Mutating a Minibinder Against Guanylate Kinase

The target is guanylate kinase from Oscillospiraceae: MGSDSRGILYVLSGPSGSGKGTVIRHMLQQDADRFAFSVSATTRSPRPGEIDGKDYFFITRQDFENKIASGEMLEYVEYCGNYYGTPRAPVEETLRQGRDMLLEIEVTGGKNVKRLLPEAVLIFIAPPSIKELRERLTGRGTEDSATIERRLEVARSELGEYVNYDYLALNDTVEQCVGRIGAIMQAEKTATTRMRAFMERVIQHV

The starting design is a minibinder of 70 residues in four helices: MSELDEFLREKFGDDSEEVYRRVMEAVRAGSDEAHKRFQDWIRERFPDLGPFDRQLLERLMRSEYRALRQ

Here is the predicted structure of the unmutated complex.
């Protein structure tokens, strides 16, 4: 509706076991052109065939740390001696161009994303029950009980992060969860604070 | 079923067990070299895996890495 409007960053997350990856894949399957992709930054070396600016922004550890210090990294993690994160500037540019973005993050990153980009729409994908959460955390059934209990403890802590999110989307079924997220996105598109440029044109051309 | 397991079964079908073993080997080792070897292997074995799915797999690996180090 607001054709001149800045795009919206939709941040999807949830605890381990929420099924967020499956929900996101289903959303993108339904409408592949709906969202611009977020290109992450990493300090790891590119592999043969990887393209800077498409697969990742391959930057130095020093550059990454400088971006953290200056608030230019919306979220980040360290894995196997390397950083991975979402740089702010490419996201801002995409939104300025009027494209919506879909971003999946670890649930603990939501607070920082919201602080740095208050206009972002943060959606917490929640498991439908404690039983389903435990089943999803069990894995292939070959993990020992200490690993499963560690996953449960992490999930319990992550569930508390919902307070930093704008909406909750229950993942009772993938299809219904996608529908709930779609309704949130439609409502956000019509918020009067986002529709000001459109309405100014209507008012001016009466 | 974990998010990693769901993704691997959906994307790799009958090969999901082999991919799972390679994922967990790399995650448990936790080194840049182990991750590099996995990335080279997955790209050679499954050259049609798109960049979105490769990045999603890396995110799932990072989630497993975090869980093992708690």
């Amino acid at each position: 509706m607001g054709s001149d409007s800045r795009g919206i960053l939709y941040v999807l997350s949830g605890p381990s076991g929420s099924g967020k990856g499956t929900v996101i894949r289903h959303m993108l399957q339904q409408d592949a052109d709906r969202f611009a992709f977020s290109v992450s930054a990493t300090t790891r070396s590119p592999r043969p065939g990887e393209i800077d600016g498409k697969d990742y922004f391959f930057i130095t550890r020093q550059d990454f740390e400088n971006k953290i210090a200056s608030g230019e990294m919306l979220e980040y993690v360290e894995y196997c001696g390397n950083y991975y994160g979402t740089p702010r500037a490419p996201v801002e540019e995409t939104l300025r161009q009027g494209r919506d973005m879909l971003l999946e993050i670890e649930v603990t990153g939501g607070k920082n994303v919201k602080r740095l980009l208050p206009e972002a729409v943060l959606i917490f994908i929640a498991p439908p029950s404690i039983k389903e959460l435990r089943e999803r955390l069990t894995g292939r059934g070959t993990e020992d009980s200490a690993t499963i209990e560690r996953r449960l403890e992490v999930a319990r802590s992550e569930l508390g992060e919902y307070v930093n999110y704008d909406y909750l989307a229950l993942n009772d079924t993938v299809e219904q969860c996608v529908g709930r997220i779609g309704a949130i996105m439609q409502a956000e598109k019509t918020a009067t604070t986002r529709m000001r440029a459109f309405m100014e044109r209507v008012i001016q051309h009466v | 079923m974990s998010e990693l397991d769901e993704f691997l079964r959906e994307k790799f079908g009958d090969d999901s067990e082999e991919v799972y073993r390679r994922v967990m080997e790399a995650v448990r080792a936790g080194s840049d070299e182990a991750h590099k070897r996995f990335q080279d292997w997955i790209r050679e074995r499954f050259p049609d895996l798109g960049p979105f799915d490769r990045q999603l797999l890396e995110r799932l690996m990072r989630s497993e890495y975090r869980a093992l180090r708690q």

The site mixes charged and aromatic surfaces. The binder's first two helices meet target G19, K20, R25 and R140. Its third helix faces target R47 and Y79, while its fourth reaches target L28, F37 and the tyrosines Y56, Y79 and Y84.

All structures and effects on binding described here are computed estimates, not measurements. Each trial mutates the best design so far, called the incumbent, and is compared with it. Mutations always refer to the binder.

Trial 1. Predicted affinity after D5E is essentially unchanged. In helix 1, D5 already forms a salt bridge with target R140. The longer glutamate keeps it, adds a hydrogen bond to the backbone of R140 and touches target G139. These extra contacts bring no evident advantage, so the starting design remains the incumbent.

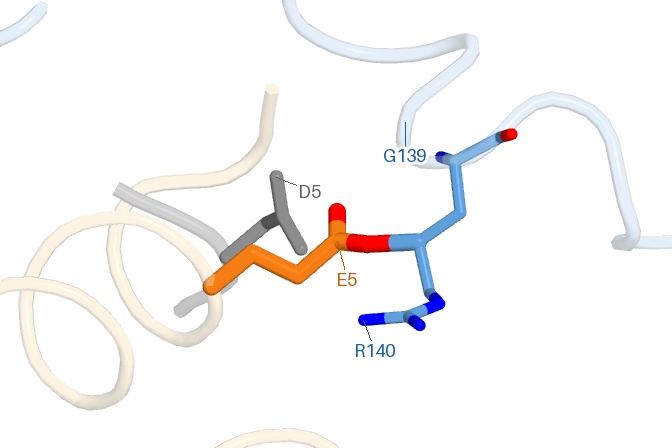
D5E beside target G139 and R140, with the old side chain in gray, the new one in orange and target residues in blue. Dashes in these pictures mark polar contacts in a single prediction; a bond that most other predictions lack is treated as absent in the text.

Trial 2. With D40P/Q55R in place, predicted binding falls sharply. Binder position 40 loses its salt bridge to target R47, and proline may also distort helix 3. In helix 4, arginine gives up the glutamine's hydrogen bond to the target D55 backbone and its packing against Y56. Either mutation could be responsible, and neither is kept.

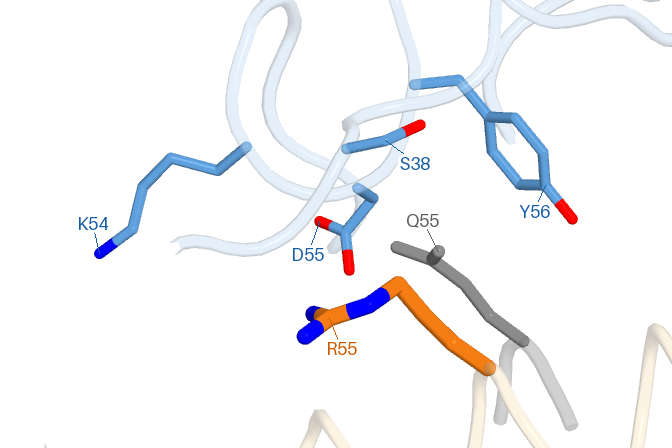
Q55R with target S38, K54, D55 and Y56.

Trial 3. Computed against the incumbent, M61V/E64A is strongly negative for binding. Both mutations lie in helix 4. Methionine and valine alike only graze target Y79, whereas alanine removes a salt bridge to target R151. That lost charge pair is a plausible cause, though its effect is not isolated.

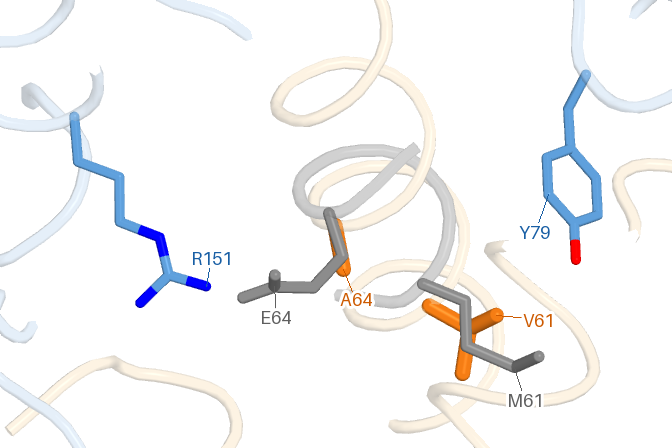
M61V/E64A with target Y79 and R151.

Trial 4. The expected effect of M1R/E3L on affinity is detrimental. The binder's first residue stays at the fringe of the site, near target R136. In helix 1, leucine rests against target G19 and T22, but its side chain cannot replace the glutamate's hydrogen bond to the K20 backbone, which may explain the decline.

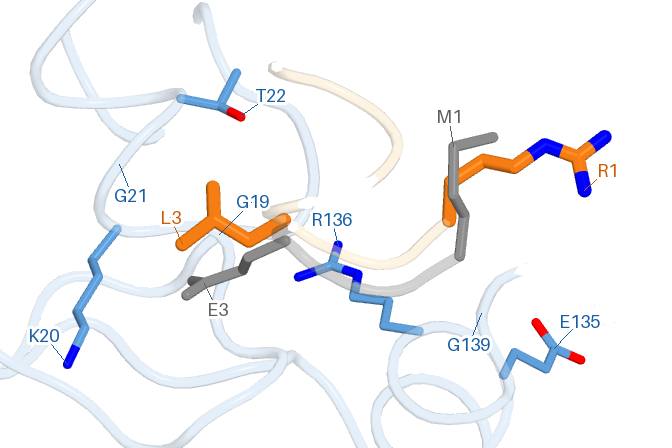
M1R/E3L with target G19, K20, T22 and R136.

Trial 5. F7Q/K36A seems to hurt binding in the prediction. In helix 1, phenylalanine's packing against target R25 gives way to hydrogen bonds with G21, T22 and R25. In helix 3, alanine still touches target R47 and removes a nearby like charge. Both changes look reasonable, but may fail to repay the loss of the aromatic ring.

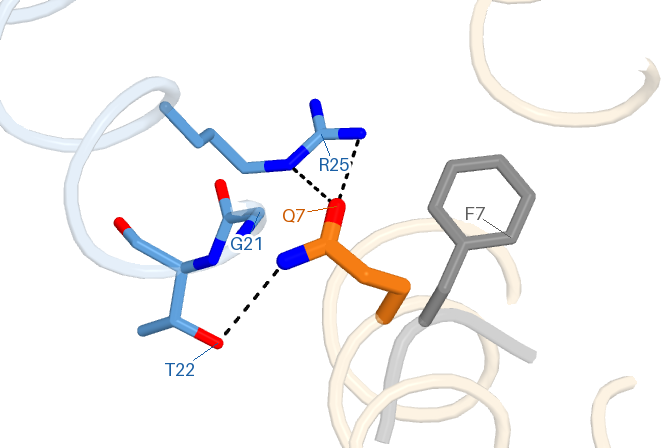
F7Q with target G21, T22 and R25.

Trial 6. Predicted affinity after S31D/E58Q is greatly reduced. Binder loop position 31 only brushes target C80 in either form. In helix 4, E58 forms a salt bridge with target R44 and a hydrogen bond with Y56, and glutamine keeps neither. Since the two side chains are similar in size, the missing charge is the likelier explanation.

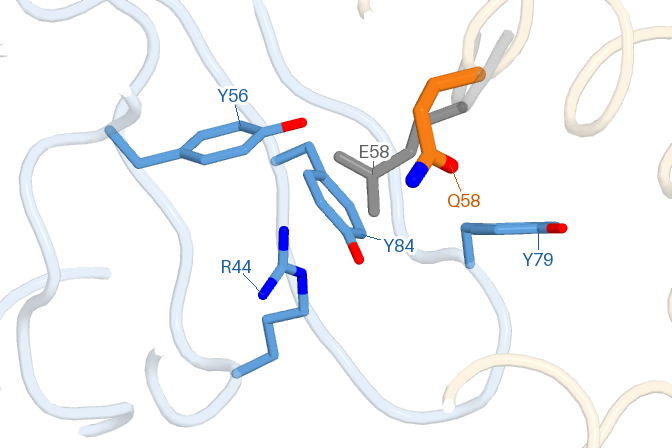
E58Q with target R44, Y56, Y79 and Y84.

Trial 7. With F52Y in place, modelled binding stays about level. This helix 4 ring still lies against target L28 and F37, although it no longer packs against R25. The hydrophobic patch appears to accept either aromatic residue. The starting design is still the incumbent.

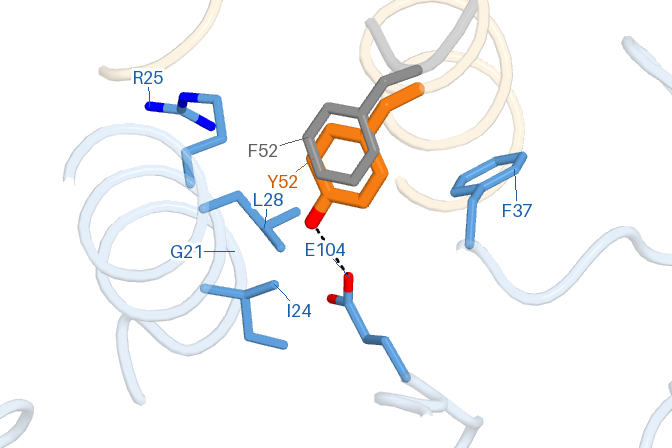
F52Y with target R25, L28, F37 and E104.

Trial 8. Compared with the incumbent, S2Y/H35N is computed to be positive for binding. In the binder's opening loop, serine offers a backbone hydrogen bond to target R136, whereas tyrosine spreads across R136, L137, G139 and R151. In helix 3, asparagine loses the histidine's hydrogen bond to target Y79 but packs against Y79 and C80. The tyrosine's broad surface may supply the gain, though the mutations are not separated. Both are carried forward.

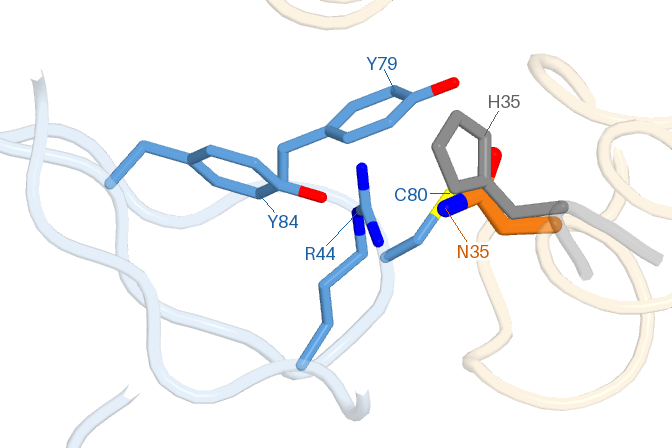
H35N with target R44, Y79, C80 and Y84.

Trial 9. The predicted effect of A26R on affinity is severely detrimental. In helix 2, the small alanine makes only slight contact with target C80. Arginine may be too bulky here, but the mutant cannot be placed reliably, so there are no contacts to test that explanation.

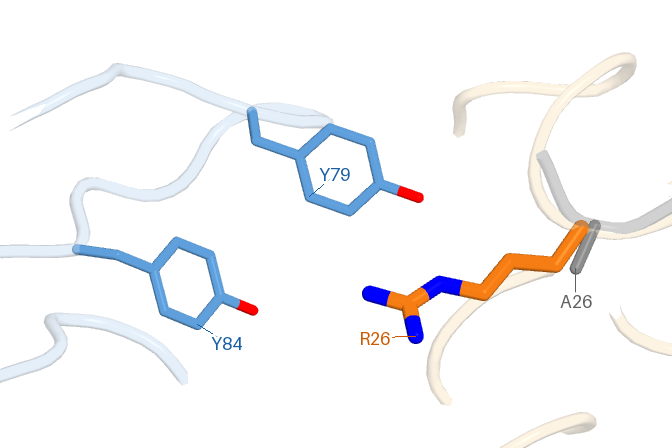
A26R with target Y79 and Y84.

Trial 10. Y2E/P51D appears to weaken predicted binding. Of the tyrosine's packing partners, glutamate retains only target R136. In helix 4, the new aspartate puts a negative charge beside target D55, which proline hardly touched. Lost packing and repulsion could both contribute, despite new polar contacts elsewhere.

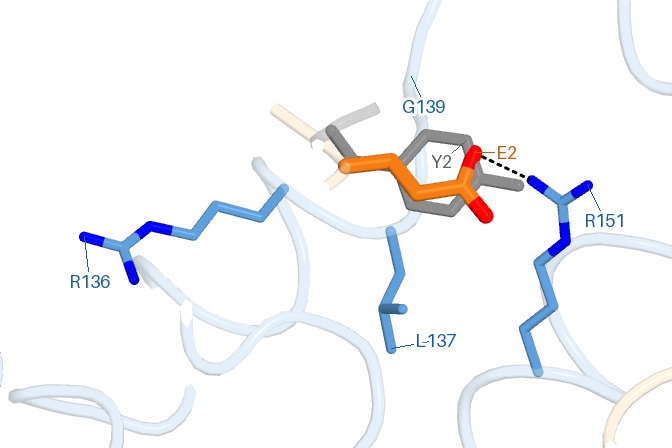
Y2E with target R136, L137, G139 and R151.

Trial 11. Computed affinity after L8I/K36R is much lower. Position 8 in helix 1 only skims target R140 before and after, though a beta-branched residue could disturb the binder's own packing. In helix 3, arginine loses the lysine's contact with target R47, and binder R43 shifts from target R47 and E50 toward P48.

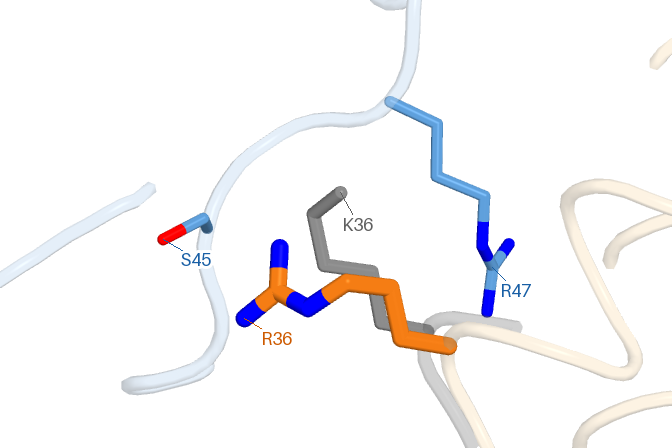
K36R with target S45 and R47.

Trial 12. With K36R alone in place, predicted binding falls. This time arginine keeps the contact with target R47, but binder Q39 loses its own, and binder L56 leaves target R25. The bulkier cation may unsettle its neighbours. The steeper fall in trial 11 suggests that L8I adds a cost there.

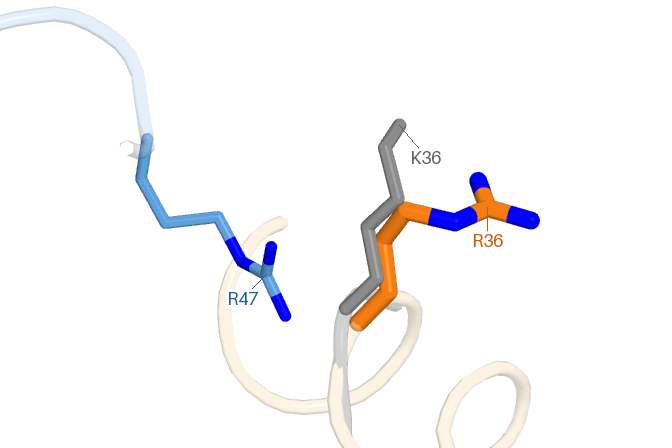
K36R with target R47.

Trial 13. Computed against the incumbent, R62Y is favorable for binding. In helix 4, arginine hydrogen-bonds to target Y56 and lies against Y79 and Y84. Tyrosine instead settles against target V77, E78, Y79 and E106, suggesting that a flat ring suits this largely strand-built surface. Binder N35 also gains a hydrogen bond to target Y84, and binder D40 a salt bridge to target R47. R62Y joins the incumbent.

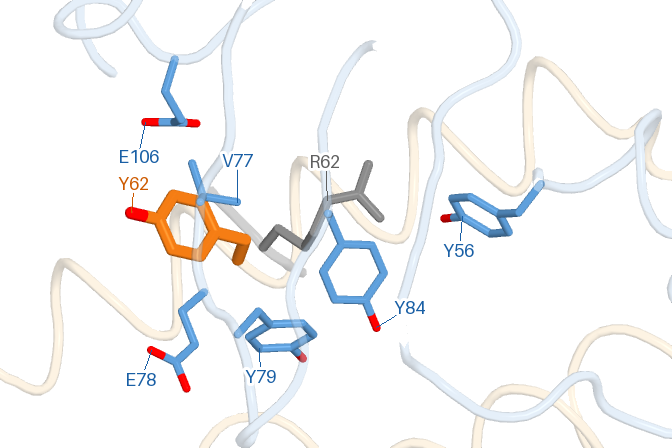
R62Y with target Y56, V77, E78, Y79, Y84 and E106.

Trial 14. Little effect on affinity is expected from E3S. The helix 1 glutamate hydrogen-bonds to the backbone of target G19 and K20 and forms a salt bridge with K20, while serine scarcely reaches them. The contacts do not explain this tolerance, which casts doubt on blaming a lost hydrogen bond for trial 4. The incumbent keeps E3.

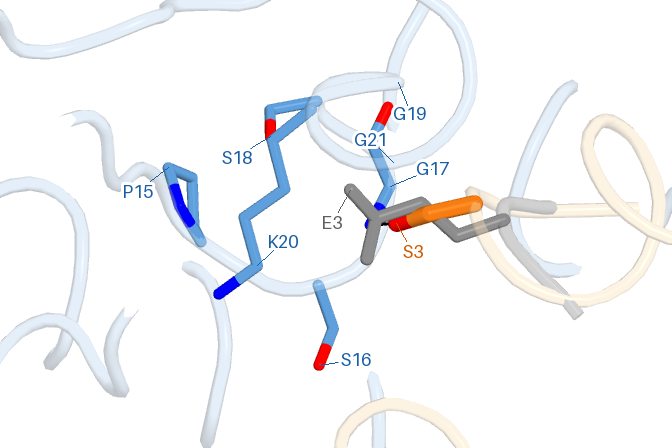
E3S with target residues P15 through G21.

Trial 15. Y2E/V27S seems to hurt modelled binding badly. Glutamate forms a salt bridge with target R136 but surrenders the tyrosine's broad packing and backbone hydrogen bond. In helix 2, serine loses the valine's faint contact with target Y79 and might loosen the binder's core. Both trials containing Y2E fare worse, although neither tests it alone.

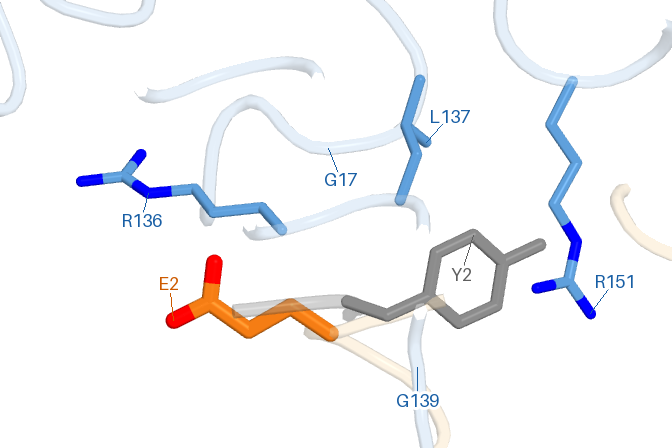
Y2E with target G17, R136, L137, G139 and R151.

Trial 16. Predicted affinity after D53H is about the same. Neither side chain at this helix 4 position makes a lasting contact with the target, which probably explains the indifference. Binder Y2 and Y20 lose some contacts without evident cost, and the mutation is not adopted.

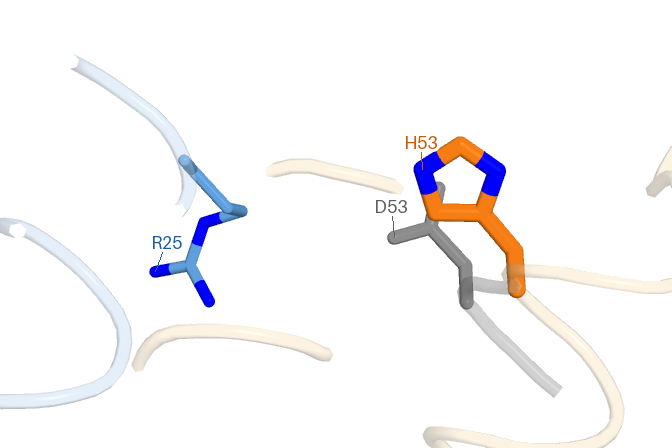
D53H with target R25.

Trial 17. With R43L/F52Y in place, predicted binding rises. In helix 3, arginine's hydrogen bonds to the backbone of target P48 and G49 give way to leucine packing against R47 and E50, removing a positive charge near target arginines. Binder Y52 keeps the ring against target L28 and F37 and adds a hydrogen bond to E104. F52Y alone was neutral in trial 7, which hints at R43L, but that earlier design lacked this hydrogen bond, so both may contribute. Both are kept.

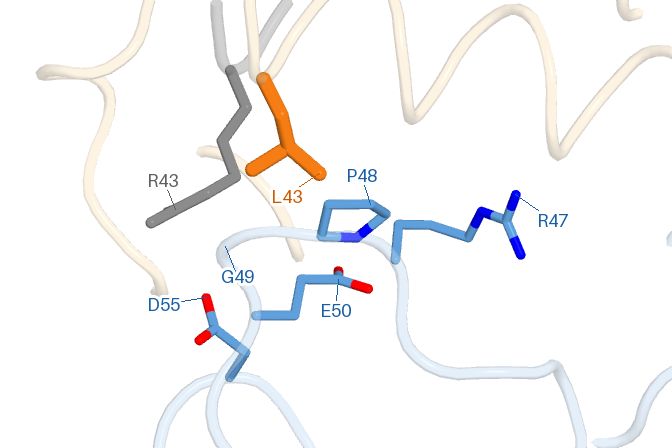
R43L with target R47, P48, G49 and E50.

The best design overall carries S2Y/H35N/R43L/F52Y/R62Y. It is predicted to bind far better than the start, and its interface is modelled with confidence.

Its sequence is: MYELDEFLREKFGDDSEEVYRRVMEAVRAGSDEANKRFQDWILERFPDLGPYDRQLLERLMYSEYRALRQ

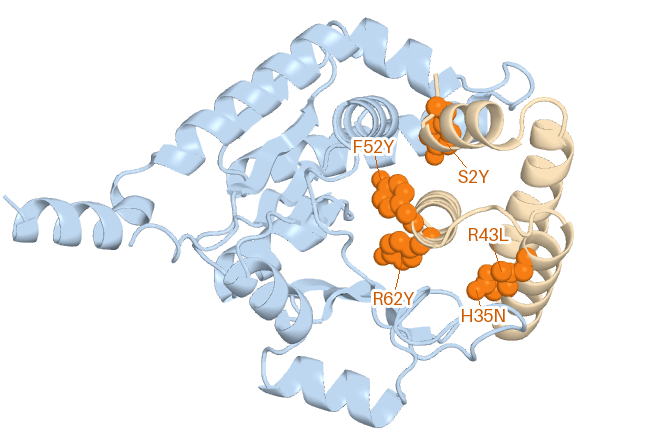
The final complex, with the target in pale blue, the binder in pale orange and the side chains that differ from the start as orange spheres.

The predictions favor a binder that combines aromatic packing with well-placed acidic residues. The clearest case is tyrosine at binder position 62, against target V77 to Y79. They also favor tyrosine at 2, against target R136 and its neighbours, and leucine at 43, against target R47 and E50, although these arrive together with asparagine at 35 and tyrosine at 52, respectively. At 52, either ring tested covers target L28 and F37.

Among the acids, binder E58 and D40 pair with target R44 and R47, and either acid at binder position 5 serves target R140. Paired mutations suggest keeping binder D40, E58, E64, Q55 and F7, while serine at 3 and histidine at 53 are tolerated. The predictions disfavor arginine at binder positions 26 and 36 and, less certainly, glutamate at 2, proline within helix 3 and a negative charge beside target D55.